Interviewer: The target is a glyoxalase from Bacteroidota, with this sequence: MEFQSVSPNLYVSHLATSMYFYTQLGFSATAVFPEGDEPIFAMMQNNGVTILLQTIDSLGDDLPEIPRQRSGAILLYFQVNKIRELAEKVGSFTAILKPLETTFYGATEFSVVDPDGFVLTFAEDE

The starting design is an 85-residue minibinder: SLKEFIIRIFKTLEKLDERGDFVKVLNSDSKDAREIVKKIKKVYDKYKEIGAEDAEKLFEDDDEISLEELIQATIKFIKYINLNQ

Where does it sit?

Designer: Binder helices 1 and 5 meet a patch of target strands bearing F33, F41 and M43, flanked by the acidic P34 to E38 loop and a short helix around S58. The structures and outcomes here are all computed predictions, not measurements.

Interviewer: True or false: E68F with I78G would boost predicted affinity.

Designer: False; predicted affinity falls sharply. In helix 5, E68 hydrogen-bonds to the backbone of target D61, and I78 rests on target F33. Glycine removes that packing side chain and may loosen the helix, but the mutant has no reliable placement to check.

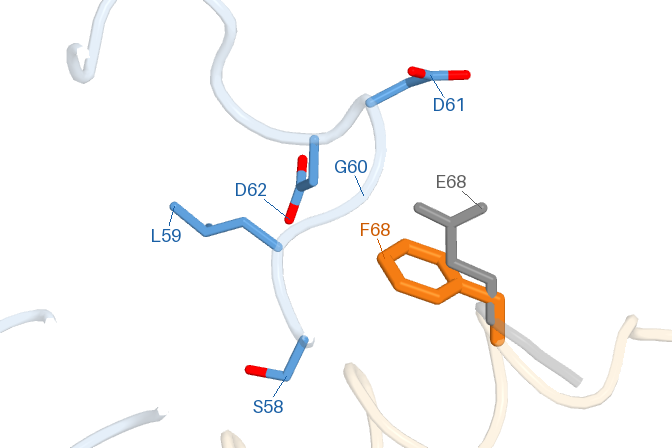
E68F near target S58 to D62, with the old side chain gray, the new one orange and target residues blue. Only one of the repeated predictions is pictured each time, with dashes for its possible hydrogen bonds; some don't hold up in repeat predictions, and the text doesn't count them.

Interviewer: Rate F5V with I78V: helps, hurts, or neutral?

Designer: Hurts badly, by prediction. F5, in helix 1, lies against target P34, and I78 against target F33. Valines may be too short to reach, though the new pose is too uncertain to tell.

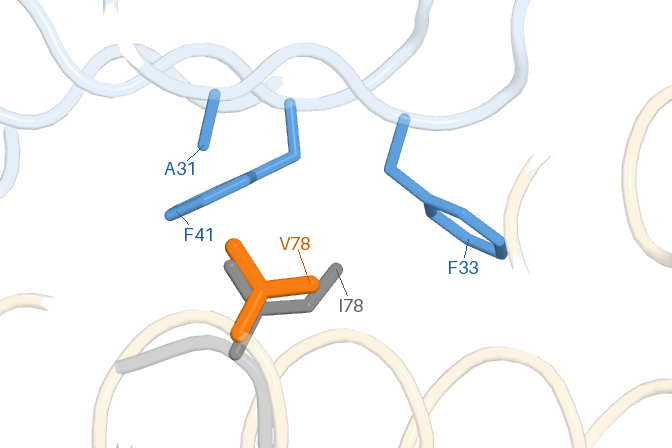
I78V near target A31, F33 and F41.

Interviewer: Do R8E and T12V make this a better binder?

Designer: No, a worse one, as modelled. Both helix 1 positions lose their hydrogen bonds to the target loop's backbone. V12 packs against target F33 and P34, but E8 only grazes the loop, whose acids may repel it.

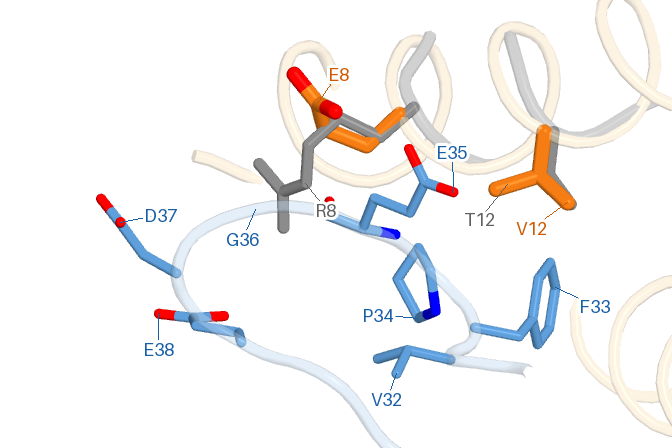
R8E and T12V near target V32 to E38.

Interviewer: Where does T12Q with I71E land relative to the best design so far, still the starting one?

Designer: Above it in the predictions, so both mutations stay. Q12 keeps threonine's bond to the backbone of target E35 and adds one to that of V32, plausibly through its longer reach. In helix 5, E71 settles against target I40, which isoleucine only brushes. Either could be responsible.

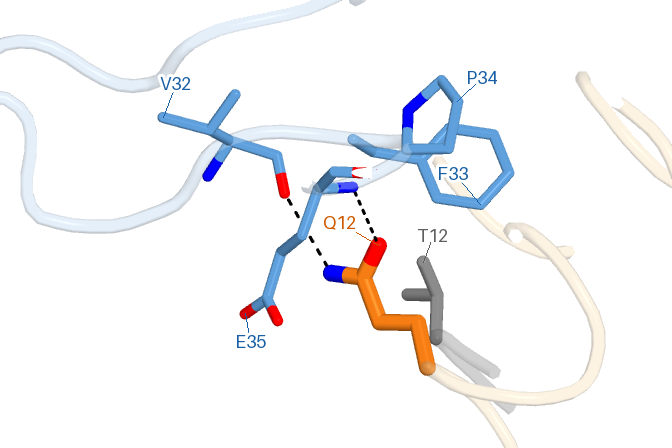
T12Q near target V32 to E35.

Interviewer: True or false: Q12V with I78L would raise predicted affinity.

Designer: False; it is expected to drop steeply, and no dependable pose emerges. Valine's side chain cannot make glutamine's hydrogen bonds, and leucine may fit target F33 differently from isoleucine.

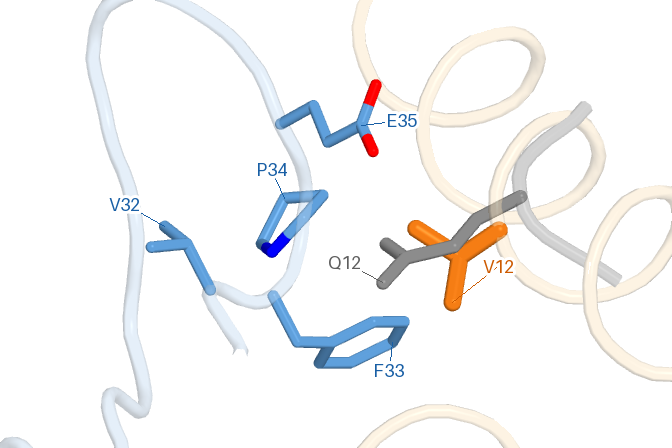
Q12V near target V32 to E35.

Interviewer: How do you rate E68K with L83Y?

Designer: It is predicted to help, and both are kept. E68 by now has no lasting contact, whereas K68 bonds to the backbone of target D57, bringing positive charge to an acidic area. Farther along helix 5, Y83 retains leucine's packing against target M43 and adds a hydrogen bond to target S7.

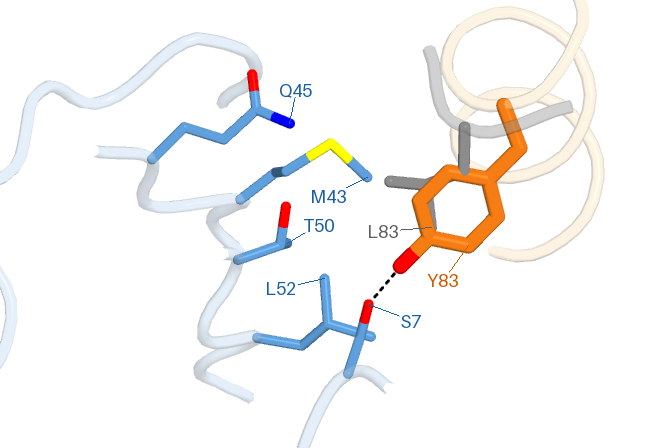
L83Y near target S7, M43 and L52.

Interviewer: Do F5D and E71R make a better binder?

Designer: No, a far worse one in the model. D5 gives up phenylalanine's contacts with target P34 and I40, and binder R8 loses its hold on target G36 and D37. R71 still meets target I40 and adds F33, so I suspect the missing ring, although the charge reversal could matter too.

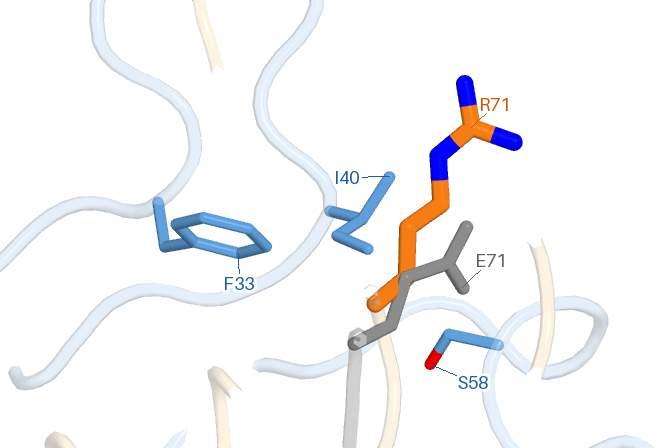
E71R near target F33, I40 and S58.

Interviewer: Where does F5Y with N82K land?

Designer: Above the best design so far, by prediction, and it takes over. In helix 5, K82 keeps asparagine's contact with target M43 and also reaches target A31 and the backbone of T30, where it hydrogen-bonds. Y5 stays on target P34 but leaves I40. Lysine's length may help, but its effect isn't isolated.

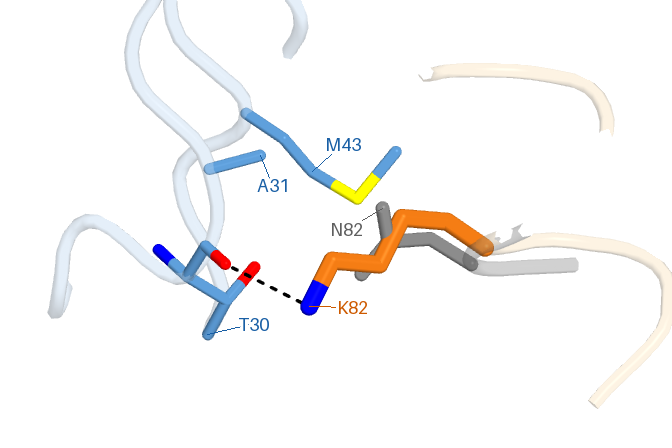
N82K near target T30, A31 and M43.

Interviewer: True or false: Y5F with Q12V would boost predicted affinity.

Designer: False; computed affinity goes far down, with no trustworthy pose. Phenylalanine serves at position 5 in earlier designs, so suspicion falls on losing Q12's bonds to target V32 and E35.

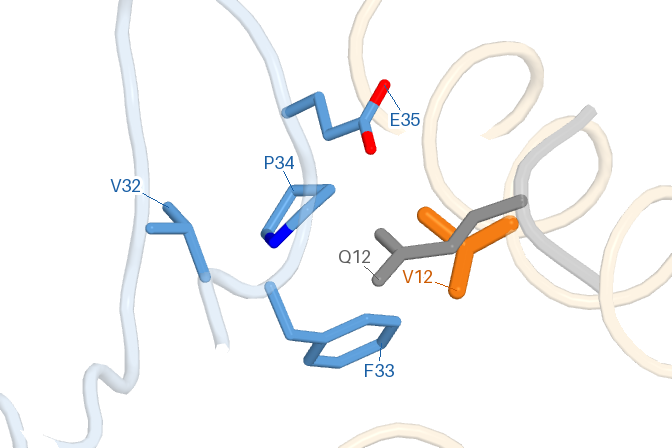
Q12V beside target V32, F33, P34 and E35.

Interviewer: Rate R8K with K82N: helps, hurts, or neutral?

Designer: Hurts, in the prediction. K8 trades arginine's packing and backbone bond at target D37 for a salt bridge, while N82 keeps target M43 but loses T30 and A31. The salt bridge apparently doesn't cover those losses.

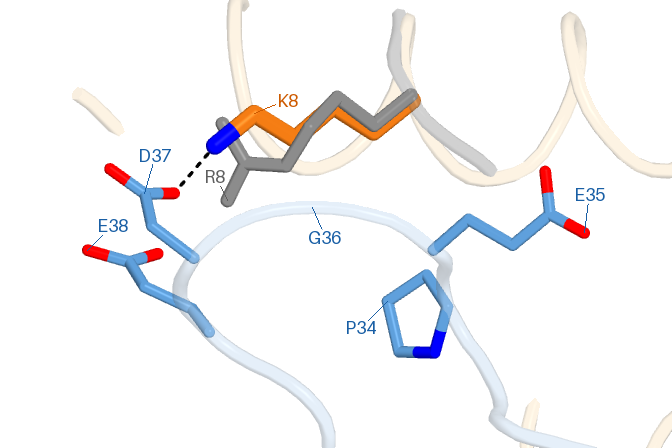
R8K near target P34 to E38.

Interviewer: Do Q72K and I75A improve the binder?

Designer: No, it is predicted to be much worse. In helix 5, Q72 bonds to the backbone of target S58, and I75 nestles among target F33, I40 and F41. Both replacements make only glancing contact, and alanine probably leaves that hydrophobic patch underfilled.

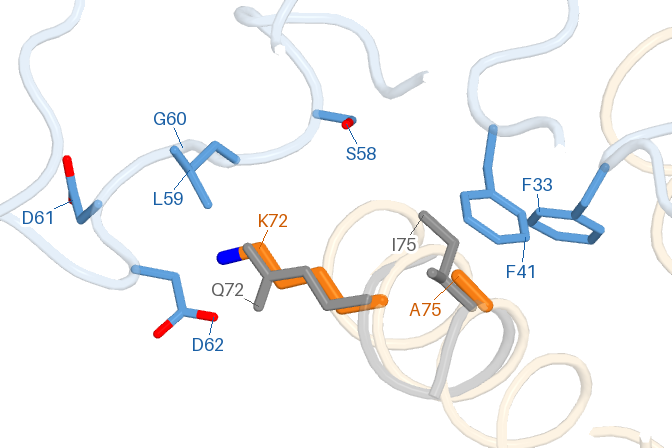
Q72K and I75A near target F33, F41 and S58 to D62.

Interviewer: Where does Q12L with K82H land?

Designer: Far below the best design so far, as computed. L12 still touches target F33, and H82 target M43, but their predecessors' backbone bonds vanish, as does binder R8's hold on target D37. Packing alone seems insufficient here.

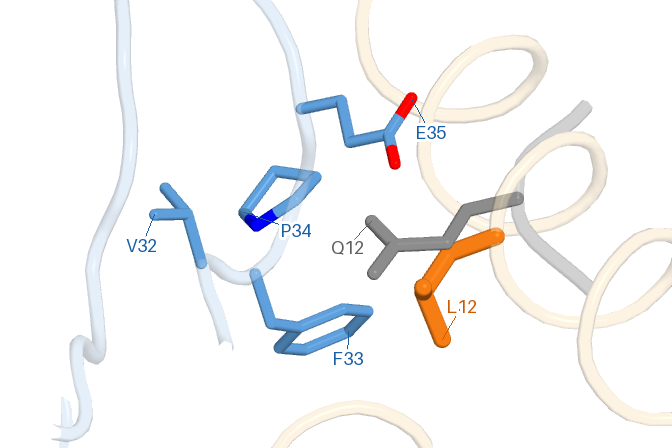
Q12L near target V32 to E35.

Interviewer: True or false: R8Y with Q12S would increase predicted affinity.

Designer: False; modelled affinity falls a long way. Y8 lies against target E35 and G36 instead of bonding to D37. S12 keeps the backbone bond to target E35 but misses V32, presumably being too short.

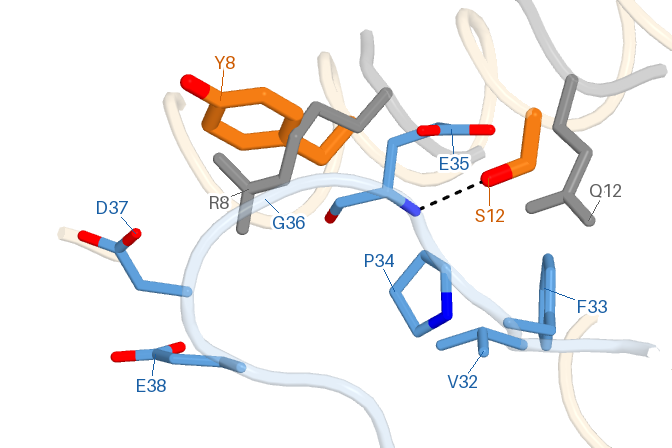
Q12S and R8Y near target V32 to E38.

Interviewer: What is your rating for K68L with E71Q?

Designer: It is expected to hurt greatly. L68 rests on target S58 in place of lysine's bond to D57, and binder Y83 loses its bond to target S7. Q71 meets target F33 and I40 as glutamate does, so the contacts point more toward position 68.

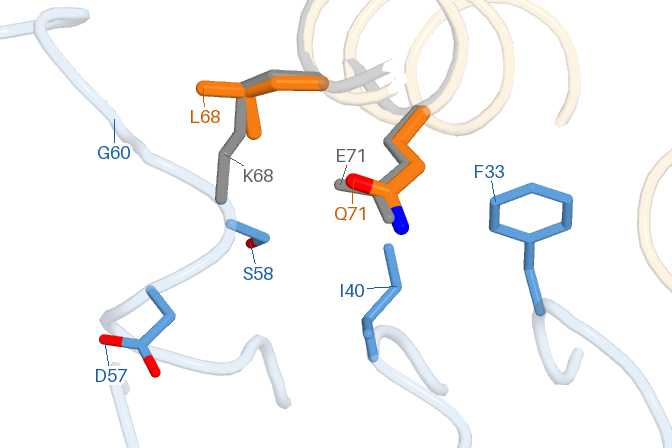
K68L and E71Q near target F33, I40, D57 and S58.

Interviewer: Do R8Y and K68L together make a better binder?

Designer: No, a far worse one by prediction. Tyrosine leans on target E35 and G36, and leucine on target S58, but the backbone bonds to target D37 and D57 are gone. Removing two positive charges beside acidic surfaces may add to the cost.

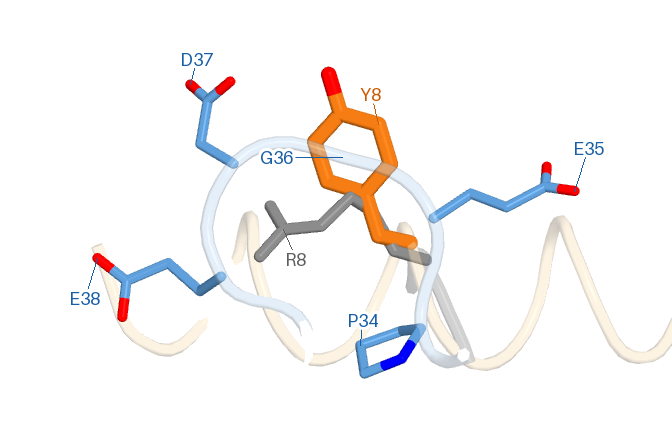
R8Y near target P34 to E38.

Interviewer: Where does T74I with K82P land?

Designer: Below the best design so far, as modelled. In helix 5, I74 touches target F33 just as threonine does. P82 loses all of lysine's steady contacts, and neighboring Y83 loses its bond to target S7, perhaps because proline distorts the helix.

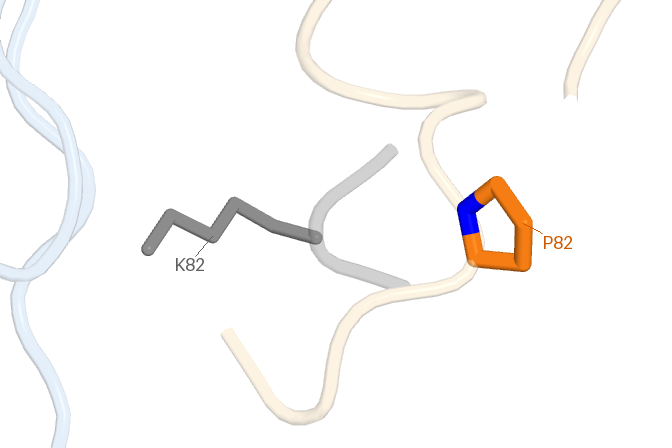
K82P, with the old binder laid onto the new pose.

Interviewer: True or false: Q12S with K76N would boost predicted affinity.

Designer: False; predicted affinity drops sharply. Serine again misses target V32, and binder Q72 loses its bond to target S58. Position 76, in helix 5, has no lasting target contact either way, so contacts don't explain its part.

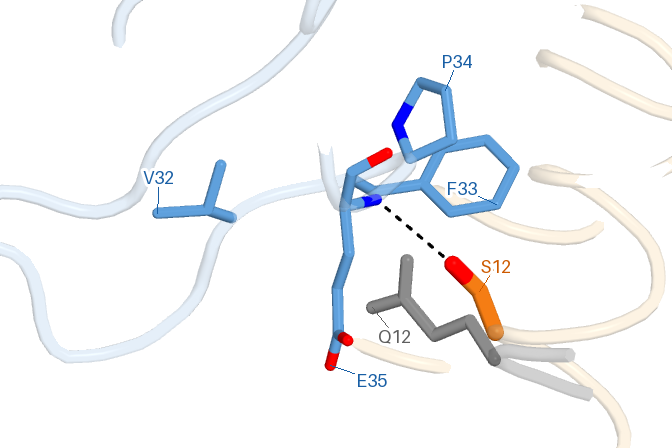
Q12S near target V32 to E35.

Interviewer: Which design comes out best overall?

Designer: The one carrying F5Y, T12Q, E68K, I71E, N82K and L83Y. It is predicted to bind far better than the start, with a confidently modelled interface. Its sequence is: SLKEYIIRIFKQLEKLDERGDFVKVLNSDSKDAREIVKKIKKVYDKYKEIGAEDAEKLFEDDDEISLKELEQATIKFIKYIKYNQ

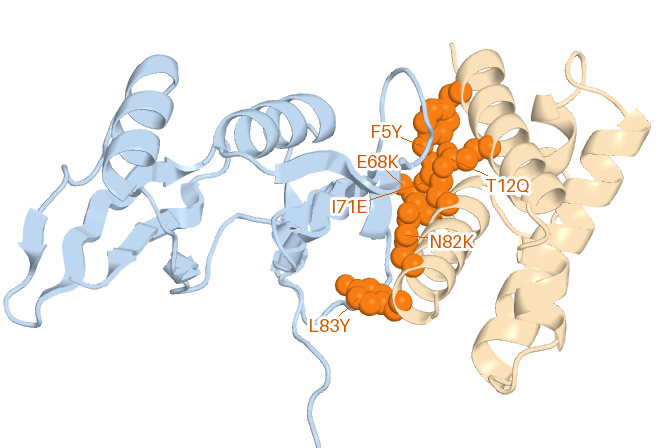
The whole final complex, target pale blue and binder pale orange, with side chains that differ from the start as orange spheres.

Interviewer: What does this target want from a binder?

Designer: The predictions favor a packed center ringed by hydrogen bonds, mostly to the target's backbone. Binder I9, E71, T74, I75 and I78 surround target F33, with I75 also reaching target I40 and F41, and an aromatic ring at binder position 5 covers target P34.

Around that center, they favor long polar side chains on the binder: Q12 for target V32 and E35, R8 for D37, K68 for D57, Q72 for S58 and K82 for T30. Binder K15 pairs with target E35, and Y83 offers both a ring for target M43 and a hydroxyl suited to S7.

Because the mutations come in pairs, each position's preference is an inference. Still, the predictions argue against shrinking the hydrophobic side chains at 5, 75 and 78, putting glycine or proline in helix 5, or replacing the long hydrogen-bond donors with short or greasy residues, especially at position 12.